The site on the bacterial RepB protein poses a mixed chemical problem. Nonpolar proline, isoleucine and tyrosine side chains lie among flexible lysines and exposed loop backbone, so a binder has to cover greasy surface while accommodating groups that otherwise bond to water. All structures and binding effects described here are computed, and none has been measured.

Target sequence: MTENKNQKGRDWSFILYPESAPKNWREILDETHMRWVESPLHDKDVNPDGEKKKPHWHILLTADGPITYQAVKKIIEPLNAPIPQKVGSARGLVRYFIHMDNPEKYQYSIDEIVGHSGADVGSYFELTATNRLTVMKDMVQYIYDNDVMNYADFLITCIEKSDDWFSVAINNNTLAINKMIDGVWQLKHKDK

Starting design, a minibinder of 63 residues: MKRITEDELLDLIDIDGEYTFLGRDGNTKRWRYESPDGSIIIYYATNVDDVDDIEVWLEDANQ

The binder meets RepB with its first helix, its strands and the loops between them. Each design is compared with the baseline, the best design up to that point.

## Design 1: Ile13 to Val

Changing Ile13 to Val, in the loop after the binder's first helix, gives a design that is predicted to bind better and becomes the baseline. Isoleucine only grazes target Ile83 and Gln85, and valine grazes just Gln85. Elsewhere, binder Glu6, Val48 and Val51 gain packing against target Ile83, Glu77 and Lys73 respectively, while binder Ile54 leaves Lys73. The smaller side chain may help by letting the rest of the binder settle differently.

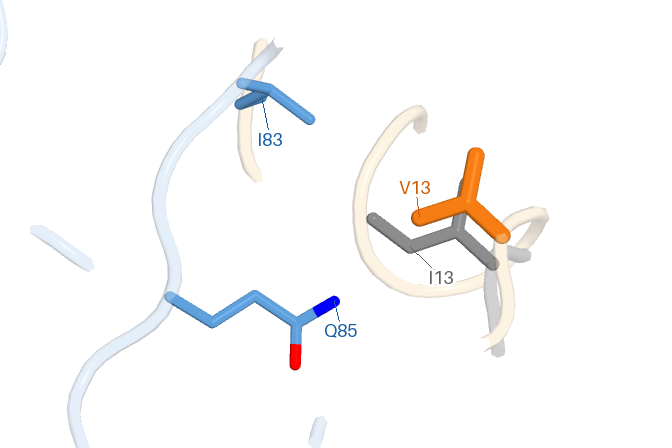
Ile13 to Val beside target Ile83 and Gln85, with the old side chain gray, the new one orange and target residues blue. Each close-up shows one of several predicted models, with close polar atoms joined by dashes; the description keeps to bonds found in a majority of the models.

## Design 2: Tyr19 to Arg

With Tyr19 changed to Arg in the first strand, the design ranks far lower, so tyrosine stays. Tyr19 makes backbone hydrogen bonds to target Tyr17 and Lys54 and rests against Tyr17 and Pro82. The arginine variant cannot be placed reliably on the target, so its contacts are unknown. A flexible, charged chain is probably a poor substitute for a ring on this largely nonpolar patch.

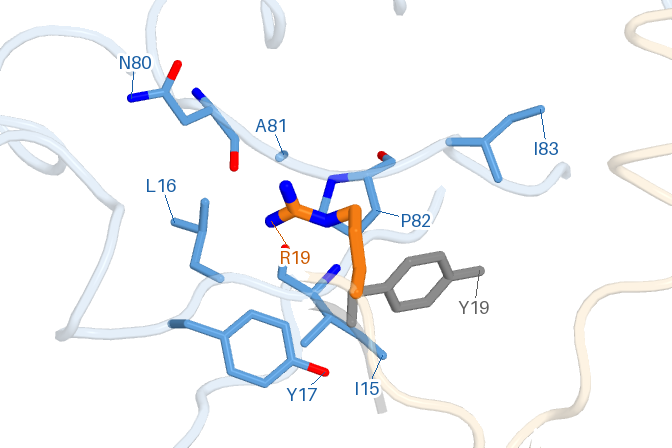
Tyr19 to Arg, laid onto the earlier pose, with target Ile15, Tyr17, Pro82 and Ile83.

## Design 3: Asp52 to Glu

Changing loop residue Asp52 to Glu leaves predicted binding about the same, and the baseline stands. Aspartate brushes target Gln70, and the longer glutamate also brushes Lys5, but neither makes a firm contact.

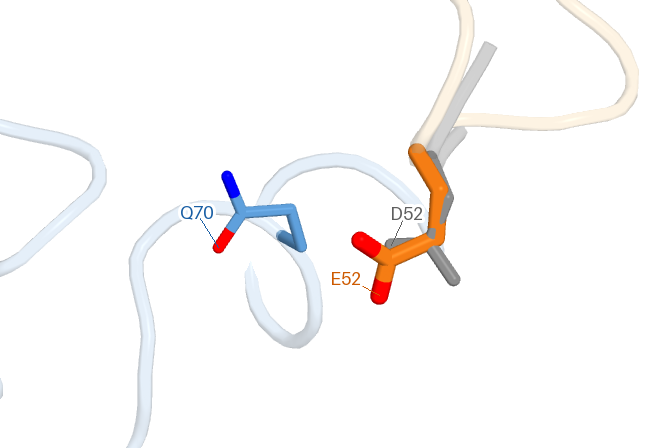
Asp52 to Glu near target Gln70.

## Design 4: Arg30 to His

Arg30 to His, in the second strand, is computed to be highly favorable and joins Val13 in the baseline. Neither residue makes a lasting contact with RepB, so local contacts do not explain the gain.

Elsewhere, binder Leu10 shifts from target Gln85 to Tyr69. Target Ile83 gains packing from binder Tyr19 and a hydrogen bond to its backbone from binder Tyr44, while losing binder Glu6. Binder Lys29 gives up its bond to the backbone of target Glu77. Histidine may act indirectly, by altering how the binder's sheet sits on the target.

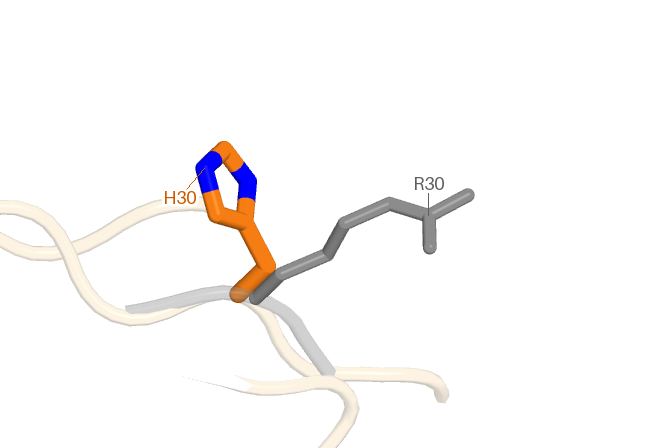
Arg30 to His, with no target residue close enough to be drawn.

## Design 5: Asp7 to Asn

The change of Asp7 to Asn, in the first helix, ranks about level with the baseline and is not kept. Aspartate lies against target Thr2, Glu3 and Lys5 and hydrogen-bonds to the Lys5 backbone. Neutral asparagine packs against Asn4 instead, which suggests that the negative charge matters little.

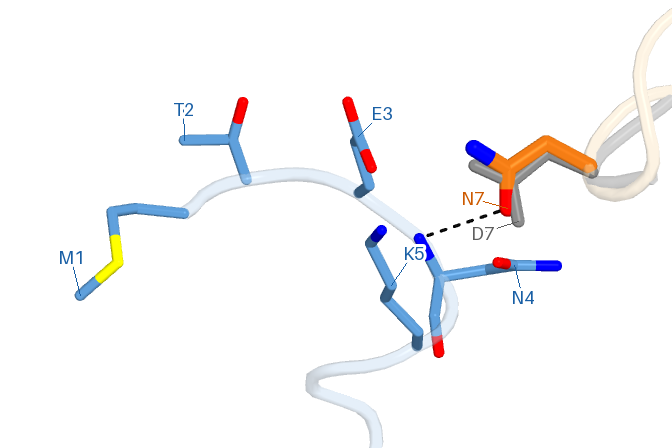
Asp7 to Asn beside target Met1 through Lys5.

## Design 6: Asp7 to Gln

Changing Asp7 to Gln also has little predicted effect, and aspartate remains. Glutamine trades the aspartate's contacts for packing against target Asn4 and a hydrogen bond to that residue's backbone. This end of the target chain may be pliable enough to suit several polar partners.

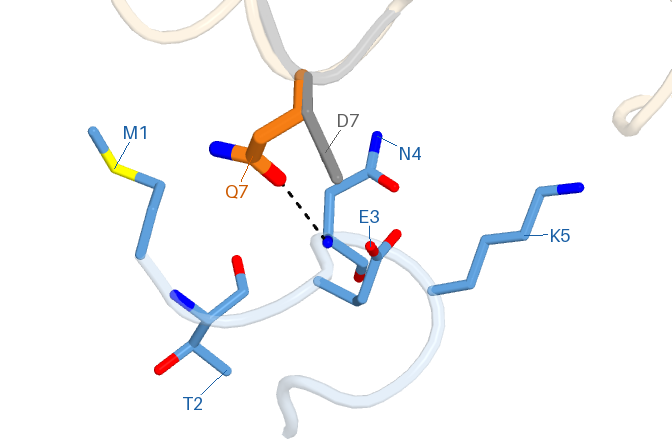
Asp7 to Gln beside target Met1 through Lys5.

## Design 7: Asp52 to Ser

With Asp52 changed to Ser, the design is expected to bind about as well as the baseline, which stays. Serine keeps the faint contact with target Gln70 and adds another with Lys73. The lost charge apparently contributes little from this loop position.

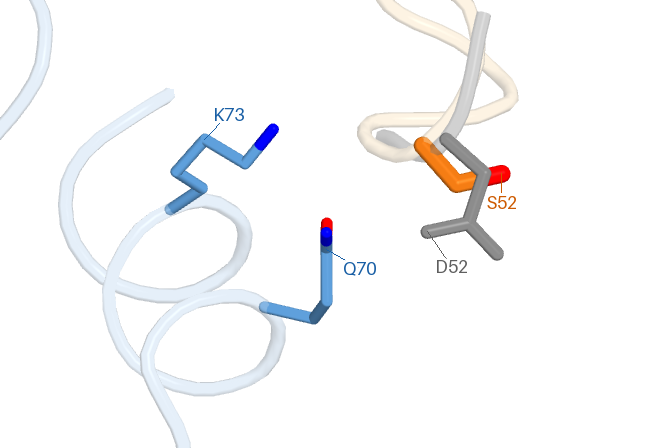
Asp52 to Ser near target Gln70 and Lys73.

## Design 8: Asp52 to His

Asp52 to His is computed to be neutral and is set aside. The ring packs against target Gln70, which aspartate only skims. Closer contact with a polar side chain may simply fail to repay the cost of displacing water.

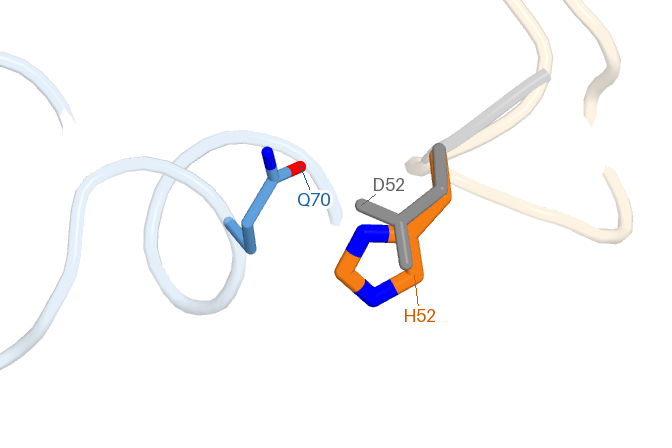
Asp52 to His near target Gln70.

## Design 9: Asp7 to Glu

Lengthening Asp7 to Glu leaves the ranking essentially unchanged, so the baseline holds. Of the aspartate's contacts, glutamate keeps only the packing against target Lys5, while neighboring binder Glu6 gains a salt bridge to that lysine. The gains and losses may offset each other, or all be small.

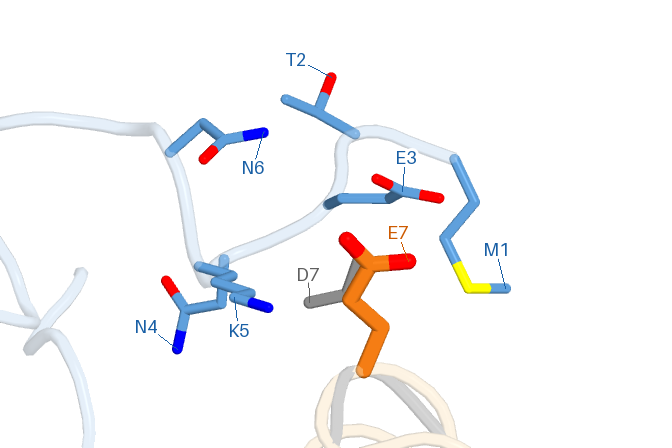
Asp7 to Glu beside target Met1 through Asn6.

## Design 10: Lys29 to Arg

Changing Lys29 to Arg in the second strand makes no clear difference to predicted binding, and lysine is retained. Both residues form a salt bridge with target Glu77 and a hydrogen bond with Asn80. Arginine adds a bond to the Glu77 backbone and packing against Asn80, but the shared interactions seem to supply what this spot can use.

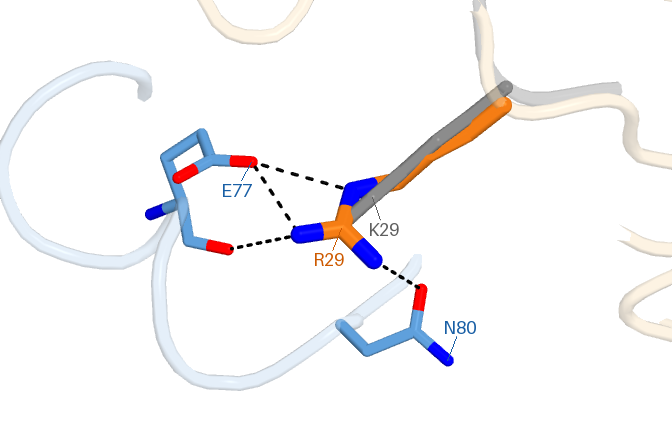
Lys29 to Arg with target Glu77 and Asn80.

## Design 11: Asp16 to Thr

Asp16 to Thr, in the loop before the first strand, ranks alongside the baseline and is not adopted. Aspartate forms salt bridges with target Lys53 and Lys105, a hydrogen bond with Tyr96 and a backbone hydrogen bond with Lys53. Threonine keeps only the backbone bond, while binder Val13 gains one to target Gln85. Either the salt bridges are worth little, as is common near solvent, or the new bond compensates.

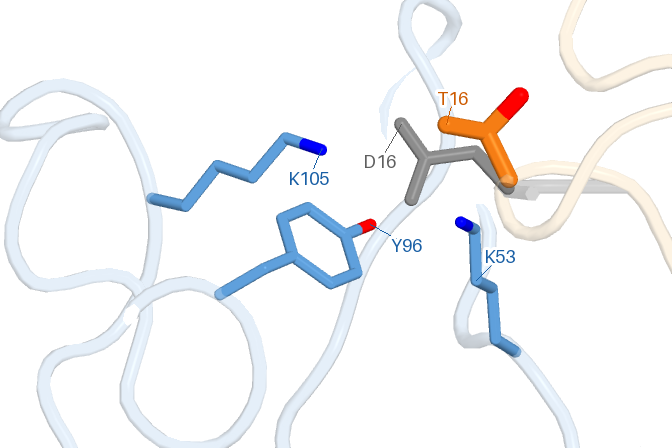
Asp16 to Thr with target Lys53, Tyr96 and Lys105.

## Design 12: Glu18 to Gly

With Glu18 changed to Gly in the first strand, the design is expected to be a much weaker binder and is dropped. Glutamate lies against target Lys54 and hydrogen-bonds to its backbone, whereas glycine scarcely reaches target Tyr17. The contact shifts that accompanied His30 also reverse, with binder Leu10 leaving target Tyr69 and binder Tyr19 and Tyr44 losing their added contacts with Ile83. Glycine favors strands poorly, so it may loosen this one as well as removing a useful side chain.

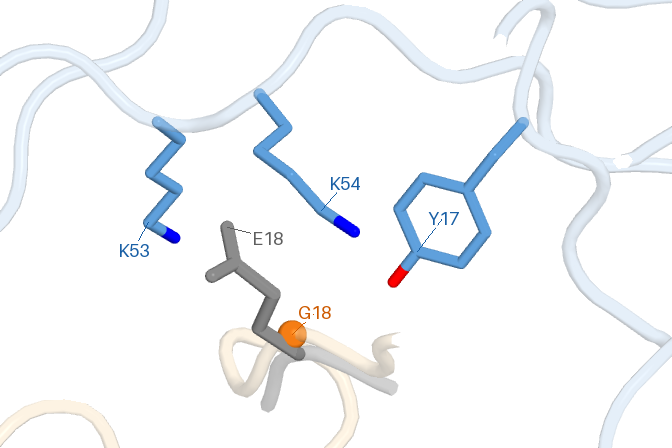
Glu18 to Gly with target Tyr17, Lys53 and Lys54.

## Design 13: Tyr44 to Phe

Tyr44 to Phe, in the third strand, is predicted to bind about equally well, and tyrosine stays. Removing the hydroxyl costs the hydrogen bond to the backbone of target Ile83, but the ring still packs against Ile83 and now meets Pro82. Ring packing appears sufficient here.

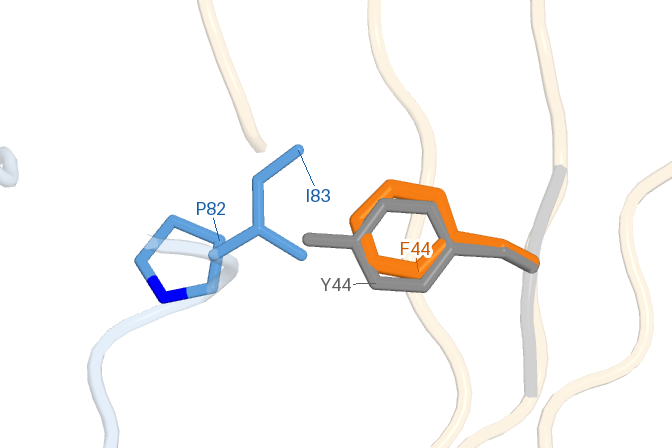
Tyr44 to Phe with target Pro82 and Ile83.

## Design 14: Ile15 to Arg

Changing the binder's loop residue Ile15 to Arg is computed to be neither favorable nor unfavorable, so it is not carried forward. Both side chains rest on target Tyr96, and binder Asp16 now packs there too. Arginine's long chain can plausibly stand in for isoleucine against the ring.

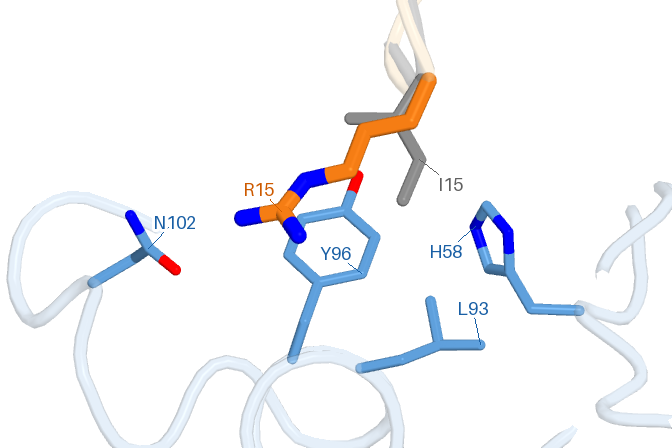
Ile15 to Arg with target His58, Leu93, Tyr96 and Asn102.

## Design 15: Asp16 to Leu

Asp16 to Leu is predicted to bind far worse, and aspartate is kept. Leucine holds no stable contact with RepB, losing the links to target Lys53, Tyr96 and Lys105, and the binder adopts a different pose. Lost charge alone is an unlikely cause, since threonine is tolerated. More probably, a bulkier nonpolar group fits badly beside the lysines and disrupts the backbone bond that aspartate and threonine share.

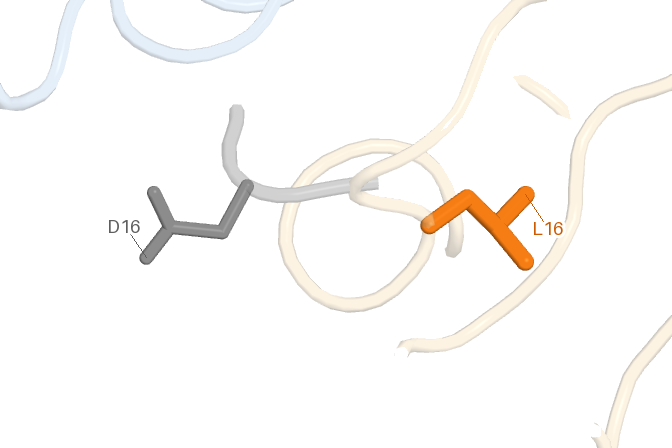
Asp16 to Leu, with the old binder laid onto the new pose and no target residue close enough to be drawn.

## The final design and what the site favors

The best design overall is Design 4, which carries Ile13 to Val and Arg30 to His. It ranks far higher than the start, and its interface is predicted with confidence.

Final sequence: MKRITEDELLDLVDIDGEYTFLGRDGNTKHWRYESPDGSIIIYYATNVDDVDDIEVWLEDANQ

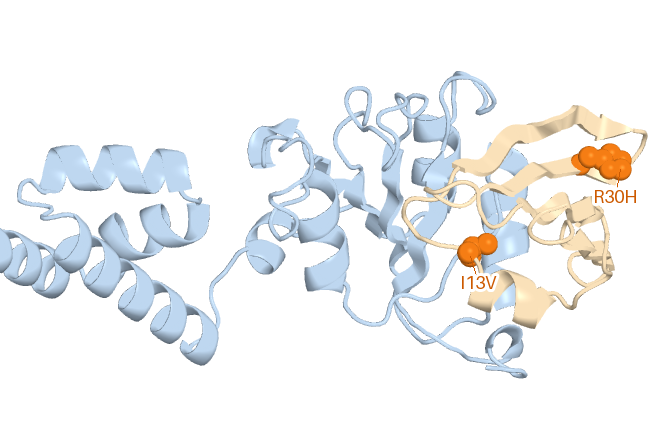
The final complex, with RepB pale blue, the binder pale orange, and the changed side chains Val13 and His30 as orange spheres.

The predictions favor an interface built on the binder's first strand and the loop leading into it, with backbone hydrogen bonds to target Tyr17, Lys53 and Lys54. They favor tyrosine at binder position 19, glutamate at 18 and a small polar residue such as aspartate or threonine at 16. Arginine at 19, glycine at 18 and leucine at 16 are the changes to avoid.

Around this core, the modelled binder covers target Asn80 through Ile83 with Phe21, Trp31 and a tyrosine or phenylalanine at 44, although positions 21 and 31 are untested. Lysine or arginine at 29 suits target Glu77, and isoleucine or arginine at 15 suits target Tyr96. Binder positions 7 and 52 accept every polar replacement tried, without predicted gain. The predictions also favor keeping Val13 and His30, which make little or no contact themselves but appear to influence how the rest of the binder meets RepB.